# Designing a minibinder against ribosomal protein uS4, mutant by mutant

The target is uS4, a protein of the small ribosomal subunit. The site is a hydrophobic patch where helices meet a long loop, bordered by basic and polar side chains. The binder is a 64-residue helical miniprotein that faces this patch mainly with its first helix.

Target sequence: MGDPKKPKKKYKGPRHPWQKQRLEEERELRQLYGYKNKKELWKMESILRRYRAQARRLIGARTKEAEKEKKQLLDSLYRLGFLEKDAKLDDVLSLTIKDIMERRLQTMLFRKKLANSIKHARQLITHGHVIVGEKVITSPSFLVPRAMENKIRVRKVGG

Starting binder: DPNDPLLLLMVFMFKGAYEEIKKQLKEKGDDSEEAIRKDFRSYMQKAGFDDKSFREVFFELKNQ

The predicted pose of the binder on its target:
């Protein structure tokens, strides 16, 4: 009676505890931000991983080229809306998926109270009611840079 | 450098604008690269990015 058995569980849960926690976190993010495409989340995670690696490398560097790269990173993250003007490299290490999700047009409509809910925001965008700058934007996942965040408006489309 | 994290982030951030510009120009019957480039350049300049950033981001998005 010494034959080991392969697991035969017929449930949809993850096989490892860390995968279960990961799935629960993804579900919570989907509820909070209303995204529909898991590929979007994977892209955000990949980008954050690369930024953390860049920031860690630059914290230890002392060259003129490294100081220029540091300034370019911080300035660009400011212009994209992720950091404030006086931010430091340590602030890059603190960026999370939620910070990127806050730059989604769908999220901004809800935060600015131009929509009553995350679902309402998505509907407004997909039906062509939302303008960013001078363009109608129909993608809820459209990411809004800092210069554009105060140029978001909702129009009535009267058929 | 296509592995530059800053370039990757800018491409990620501006992909939506690029795709929307392509869609709207196609609906008008003028989706030439020159028309897309002009509109996208204007959008990136209004977002506060210089012409070097525009050229790098546009090249990456065009080649996807």
């Amino acid at each position: 009676m010494g034959d080991p058995k392969k697991p035969k569980k017929k449930y949809k849960g993850p096989r490892h505890p860390w995968q279960k926690q990961r799935l629960e976190e993804e579900r919570e993010l989907r509820q909070l931000y209303g995204y529909k495409n898991k590929k979007e989340l994977w892209k955000m995670e990949s980008i954050l991983r690369r930024y953390r690696a860049q920031a860690r490398r630059l914290i230890g560097a002392r060259t003129k080229e490294a100081e220029k790269e540091k300034k370019q990173l911080l300035d660009s993250l400011y212009r994209l809306g992720f950091l404030e003007k006086d931010a430091k490299l340590d602030d890059v290490l603190s960026l999370t998926i939620k910070d990127i999700m806050e730059r989604r047009l769908q999220t901004m409509l809800f935060r600015k109270k131009l929509a009553n809910s995350i679902k309402h925001a998505r509907q407004l965008i997909t039906h062509g009611h939302v303008i960013v700058g001078e363009k109608v934007i129909t993608s809820p996942s459209f990411l809004v840079p800092r210069a554009m965040e105060n140029k978001i408006r909702v129009r009535k489309v009267g058929g | 450098d296509p592995n530059d994290p800053l370039l990757l982030l800018m491409v990620f951030m501006f992909k939506g604008a690029y795709e929307e510009i392509k869609k709207q120009l196609k609906e008008k019957g003028d989706d030439s690269e020159e028309a897309i480039r002009k509109d996208f350049r204007s959008y990136m300049q209004k977002a506060g990015f210089d012409d070097k950033s525009f050229r790098e981001v546009f090249f990456e998005l065009k080649n996807q």

Every structure and outcome here is a computational prediction, and no binding has been measured. All mutations are in the binder, and each mutant is built on and compared with the current lead, the best design up to that point.

## 1. M13F

M13, in helix 1, rests against target L80, F82 and L143. With phenylalanine there, the design ranks higher and becomes the current lead.

The ring keeps those partners and also reaches target R103, V144 and P145. A broad, rigid side chain probably fills this largely hydrophobic pocket better than a slender methionine.

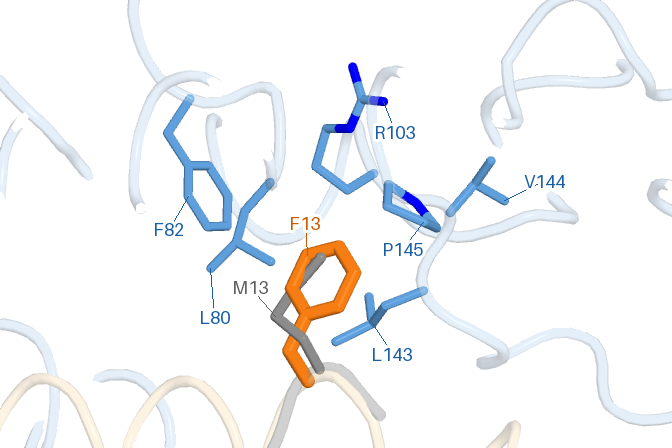
M13F, with the old side chain in gray, the new one in orange, and target L80, F82, R103, L143, V144 and P145 in blue. Each close-up shows one of several predicted models, with close polar atoms joined by dashes; a bond that most other predictions lack is treated as absent in the text.

## 2. L9Y and E20N

L9 sits among target I47, Y51, L80 and F82. Further along helix 1, E20 touches target I137 and hydrogen-bonds to T138. The double mutant ranks far lower and is dropped.

It has no reliable predicted pose, so its contacts cannot be read. Tyrosine could crowd leucine's niche, or the shorter asparagine could lose a useful bond. This mutant alone cannot distinguish the two.

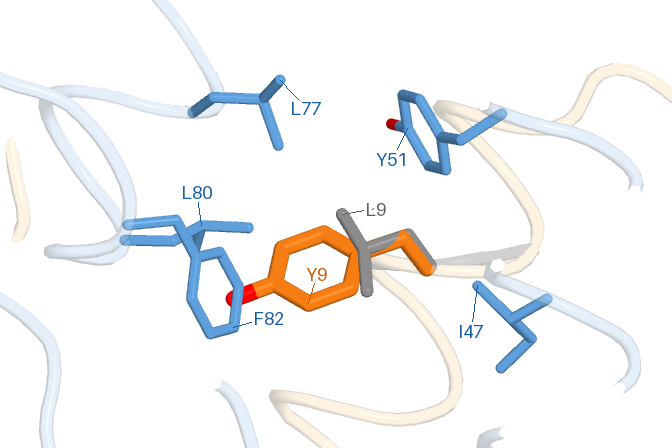
L9Y overlaid on the earlier design's pose, with target I47, Y51, L77, L80 and F82.

## 3. F12L and Y43K

F12 in helix 1 contacts target K43, M44, I47 and L143, while binder Y43 in helix 2 lies against target P145 and M148. Together, these mutations are predicted to be strongly deleterious, and the current lead stays.

Again the model cannot place the binder with confidence. Losing both rings may remove too much hydrophobic surface, but neither mutation can be singled out.

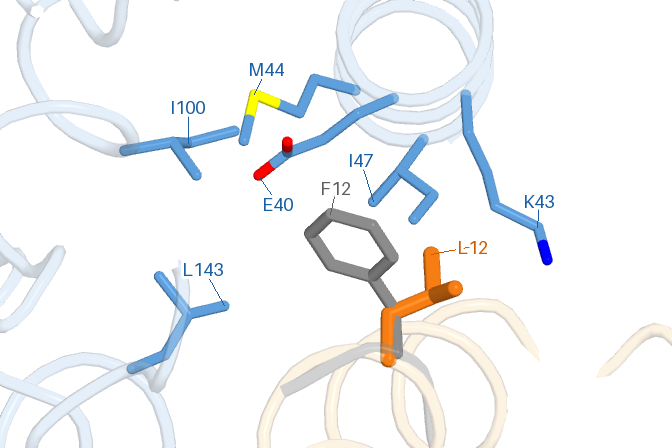
F12L superimposed on the earlier design's pose, beside target E40, K43, M44, I47, I100 and L143.

## 4. F12M

This time F12 alone changes, at its spot against target K43, M44, I47 and L143. The mutation is predicted to be neutral and is not kept.

Methionine holds on to target M44 and I47, gives up K43 and L143, and finds I100. It looks like an even trade, which suggests that this position can do without an aromatic ring.

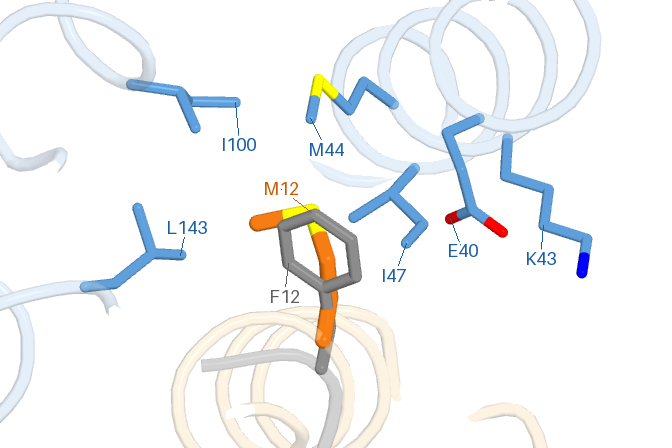
F12M among target E40, K43, M44, I47, I100 and L143.

## 5. K23N

K23, toward the end of helix 1, donates a hydrogen bond to target T138. The asparagine mutant ranks about level with the current lead, so lysine stays.

N23 makes no consistent contact with the target. A bond from a flexible lysine at the rim competes with water and is probably worth little.

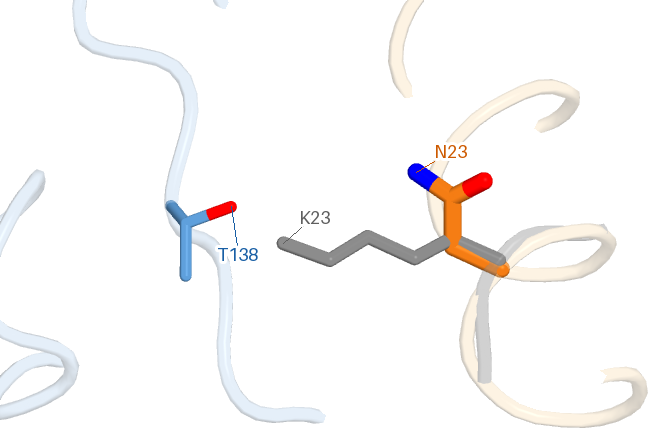
K23N near target T138.

## 6. K46I

In helix 2, K46 forms a salt bridge with target E134 and leans on M148. Swapping in isoleucine leaves the ranking essentially unchanged, and the mutation is set aside.

I46 only grazes target A147, M148 and K151. The salt bridge is gone at no apparent cost, so it is unlikely to be an anchor.

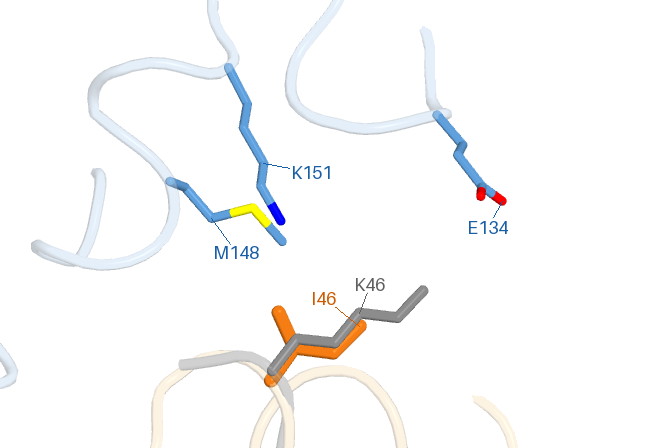
K46I with target E134, M148 and K151.

## 7. F12M and Q24N

F12 contacts target K43, M44, I47 and L143, and Q24 hydrogen-bonds to the backbone of target V136. The combination is predicted to be neutral, and neither mutation is carried forward.

M12 again settles against target M44, I47 and I100, while the shorter N24 just brushes K135 and V136. Binder I21 loses target K135, but binder E20 gains contact with F142 and a bond to the S139 backbone. These shifts along the loop may offset one another.

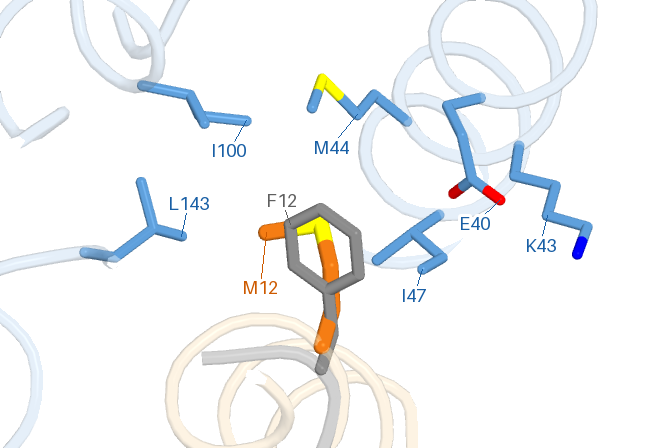
F12M shown against target E40, K43, M44, I47, I100 and L143.

## 8. F13W and E20Y

F13 occupies the pocket of target L80, F82, R103, L143, V144 and P145. E20 touches target I137 and bonds to T138. This mutant ranks far below the current lead and is discarded.

W13 touches the same residues as phenylalanine. Y20 lies along target K135, V136 and I137 and bonds to the V136 backbone, while binder I21, K23 and Q24 lose their contacts with that loop. Tyrosine may displace its neighbors, or tryptophan may strain the pocket, and the effects cannot be separated.

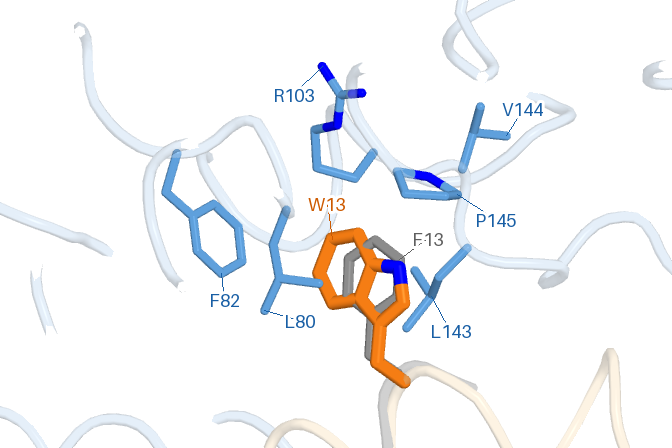
F13W with target L80, F82, R103, L143, V144 and P145.

## 9. E20N

Here E20, with its contact to target I137 and bond to T138, is mutated by itself. The predicted effect is neutral, so glutamate remains.

N20 still touches target I137 but loses the bond, and binder I21 slips off target K135. Since that is tolerated, L9Y becomes the likelier cause of the drop in mutant 2, presumably through excess bulk.

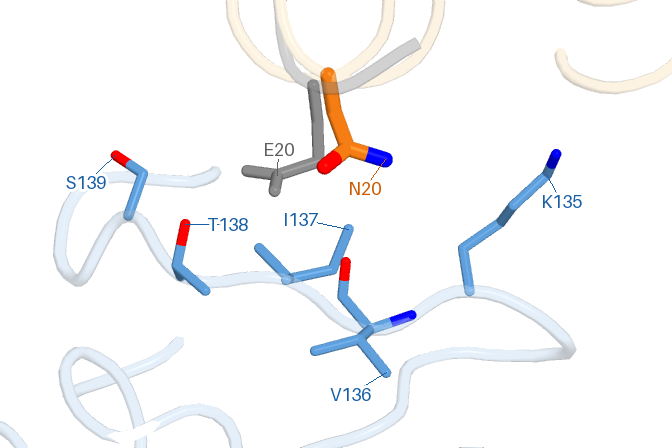
E20N beside target K135, V136, I137, T138 and S139.

## 10. Q24N

Q24 reaches the backbone of target V136 with a hydrogen bond. Shortened to asparagine, it gives a design that ranks about the same, and the current lead is unchanged.

N24 makes only glancing contact with target K135 and V136, while binder E20 picks up target F142. As with K23, the bond at this end of the helix appears dispensable.

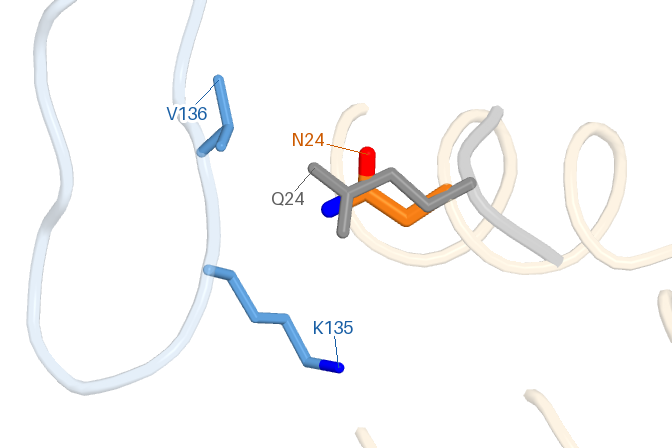
Q24N next to target K135 and V136.

## 11. P5G and G16D

P5, at the start of helix 1, rests against target R50, Y51 and Q54. G16, in mid-helix, hardly reaches target F142. The pair is predicted to be beneficial, and both mutations join M13F in the current lead.

The backbones of binder G5 and L6 now hydrogen-bond to target Q54, perhaps because removing the proline ring makes room. D16 bonds to target S139, S141 and the F142 backbone, and sits snugly against S139 and F142. A carboxylate suits such a cluster of hydroxyl and amide donors. Either mutation, or both, could account for the gain.

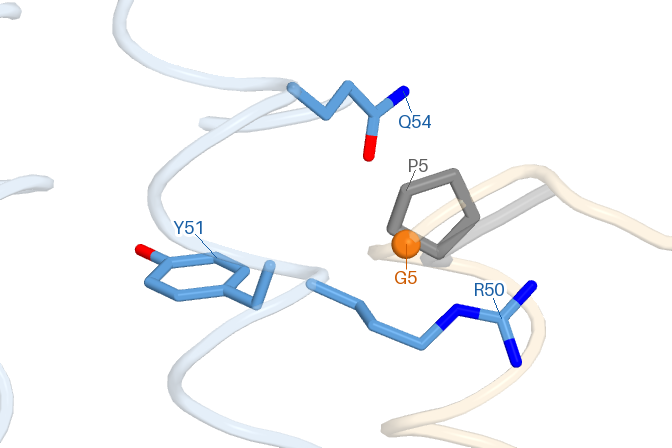
P5G with target R50, Y51 and Q54.

## 12. F12M

On the updated lead, F12 still touches target K43, M44, I47 and L143. Methionine ranks neither clearly higher nor lower, and phenylalanine is retained.

M12 contacts target M44, I47 and I100 as before, and binder Y43 gains target F142. The tolerance at position 12 thus holds in both backgrounds.

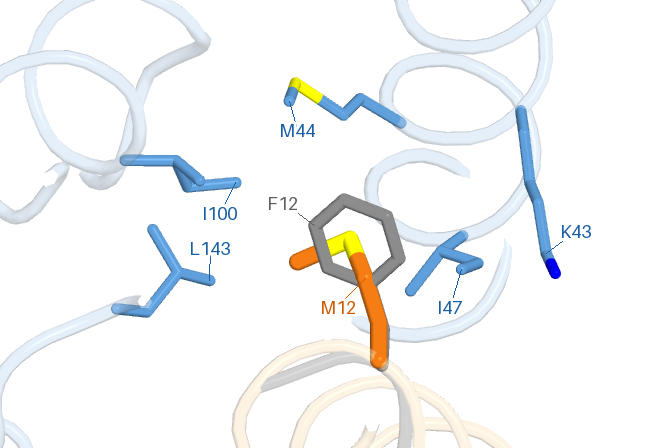
F12M surrounded by target K43, M44, I47, I100 and L143.

## 13. D4N and F13Y

D4, in the loop before helix 1, skims target Q54. F13 fills its pocket between target L80, F82, R103 and the stretch from L143 to P145. These mutations come out as neutral in the prediction and are not adopted.

N4 remains marginal. Y13 keeps the pocket contacts apart from R103 and hydrogen-bonds to the backbones of target L80 and V144. Binder F14 gains target P145 and binder Y43 gains F142, while binder L9 loses F82. The new bonds may simply repay the cost of taking a hydroxyl out of water.

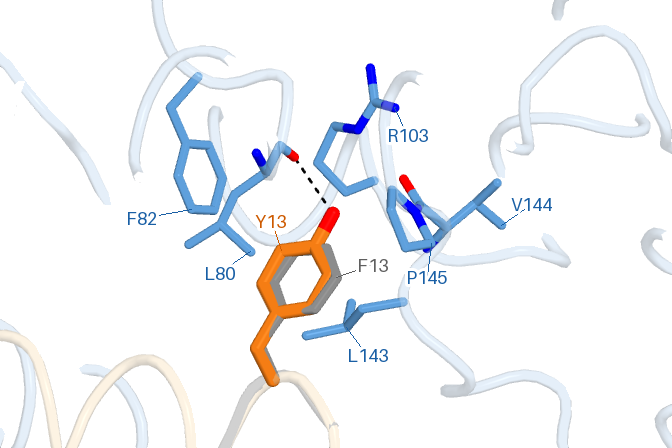
F13Y among target L80, F82, R103, L143, V144 and P145.

## 14. D16M and K23E

D16 bonds to target S139, S141 and the F142 backbone, and K23 bonds to target T138. The mutant ranks on a par with the current lead, which stays in place.

M16 lies against target F142 without those bonds, and E23 has no lasting partner. Binder E20 now bonds to the side chain and backbone of target S139, and binder Y43 touches F142. This may compensate, and it suggests that aspartate is not the only workable choice at position 16.

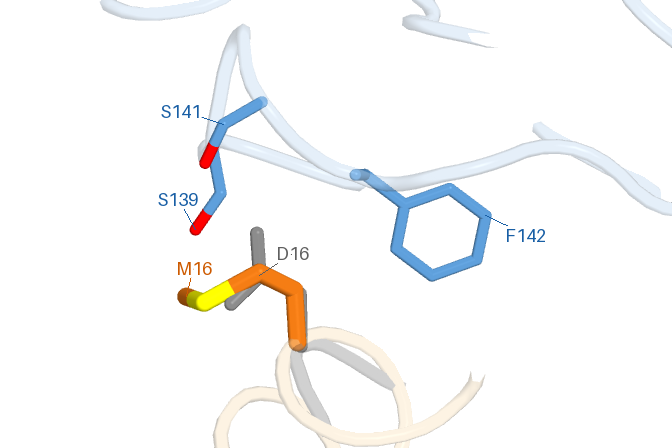
D16M beside target S139, S141 and F142.

## 15. F49L

F49, in the loop after helix 2, covers target S76, R79 and L80. Leucine is predicted to be neutral here and is not taken forward.

L49 retains only target R79, while binder N3 gains a distant bond to target Q54. The lost coverage seems to matter little, possibly because it lies at the edge of the patch.

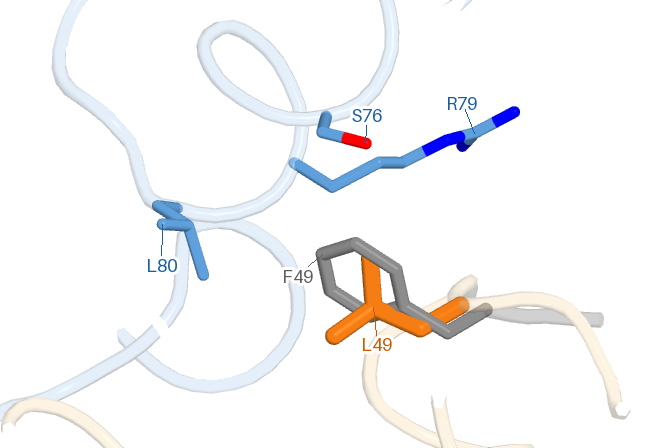
F49L with target S76, R79 and L80.

## 16. L9V and F13Y

L9 contacts target I47, Y51, L80 and F82, and a helical turn away F13 shares L80 and F82 as part of its pocket. The ranking stays about where it was, so the current lead is kept.

V9 touches only target Y51. Y13 keeps all of phenylalanine's partners and again bonds to the backbones of target L80 and V144. Binder F14 and Y43 gain target P145 and F142, respectively. At least alongside Y13, position 9 appears to accept a smaller side chain.

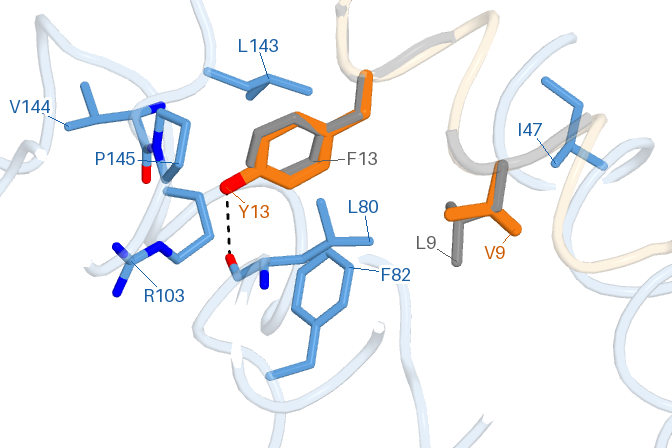
F13Y and L9V with target I47, L80, F82, R103, L143, V144 and P145.

## 17. F13L

F13 spans target L80, F82 and L143 and extends to R103, V144 and P145. With leucine in its place, the design ranks far lower, and the mutation is rejected.

L13 reaches only target L80, F82 and L143, as the original methionine did. Binder L9 also loses target F82 and binder E20 its bond to the T138 backbone, although binder Y43 gains F142. This single mutation is good evidence that hydrophobicity is not enough here, and that the ring's reach and shape probably matter.

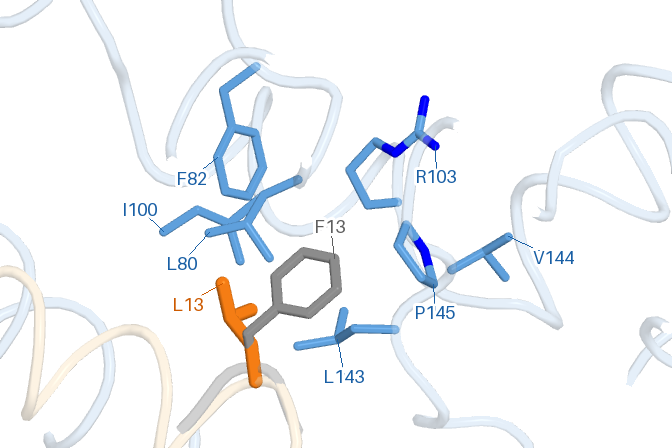
F13L shown with target L80, F82, I100, R103, L143, V144 and P145.

## 18. F13W and D16H

F13 sits in its pocket, from target L80 and F82 across to P145, while D16 bonds to target S139, S141 and the F142 backbone. The pair is predicted to be deleterious and is not kept.

W13 contacts target L80, F82, R103 and L143 but misses V144 and P145. H16 touches target S141 and F142 and bonds only to S139. Binder L8, F12 and Y43 gain contacts, while binder K46 loses target M148. Both tryptophan mutants rank lower, hinting that this ring is too large, but each carries another mutation that could be responsible.

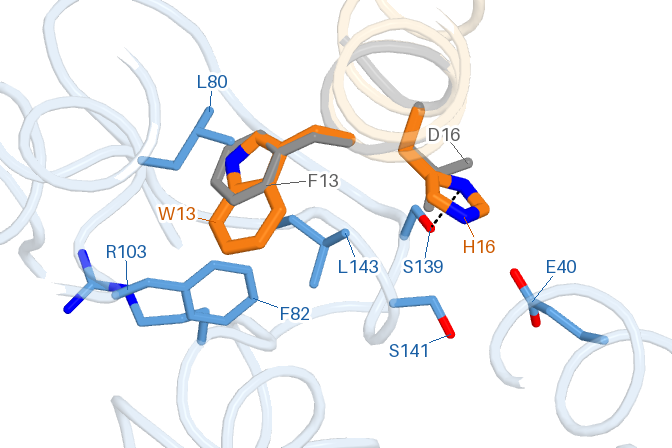
F13W and D16H with target E40, L80, F82, R103, S139, S141 and L143.

## The best design

Mutant 11, carrying P5G, M13F and G16D, is the best overall. It ranks far higher than the starting binder, and its interface is predicted with confidence.

Final binder: DPNDGLLLLMVFFFKDAYEEIKKQLKEKGDDSEEAIRKDFRSYMQKAGFDDKSFREVFFELKNQ

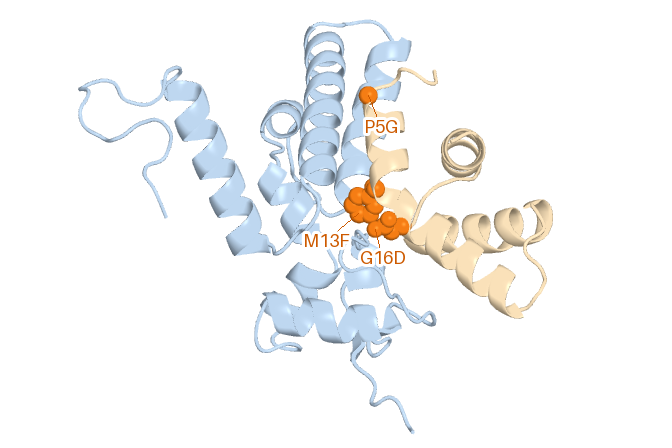
The final complex, with the target in pale blue, the binder in pale orange, and side chains that differ from the start as orange spheres.

## What this target wants from a binder

The predictions favor a helix that lays binder positions 9, 12 and 13 into the hydrophobic patch. Position 13 shows the clearest preference: phenylalanine reaching from target L80 and F82 to V144 and P145, with tyrosine apparently comparable. Position 12 accepts phenylalanine or methionine against target M44 and I47. Position 9 suits leucine, and tolerates valine when paired with Y13.

Around that core, the models favor G5 and D16 together, giving backbone bonds to target Q54 and side-chain bonds to the loop at target S139 to F142. Methionine at 16 also passes in combination with K23E. Binder positions 20, 23, 24, 46 and 49 each give up contacts at little predicted cost.

The clearest thing to avoid is an aliphatic residue at 13, especially leucine. Tyrosine at 9 is probably too bulky. Tryptophan at 13, tyrosine at 20, histidine at 16 and the F12L/Y43K pair also deserve caution, though the predictions disfavor them only as parts of double mutants.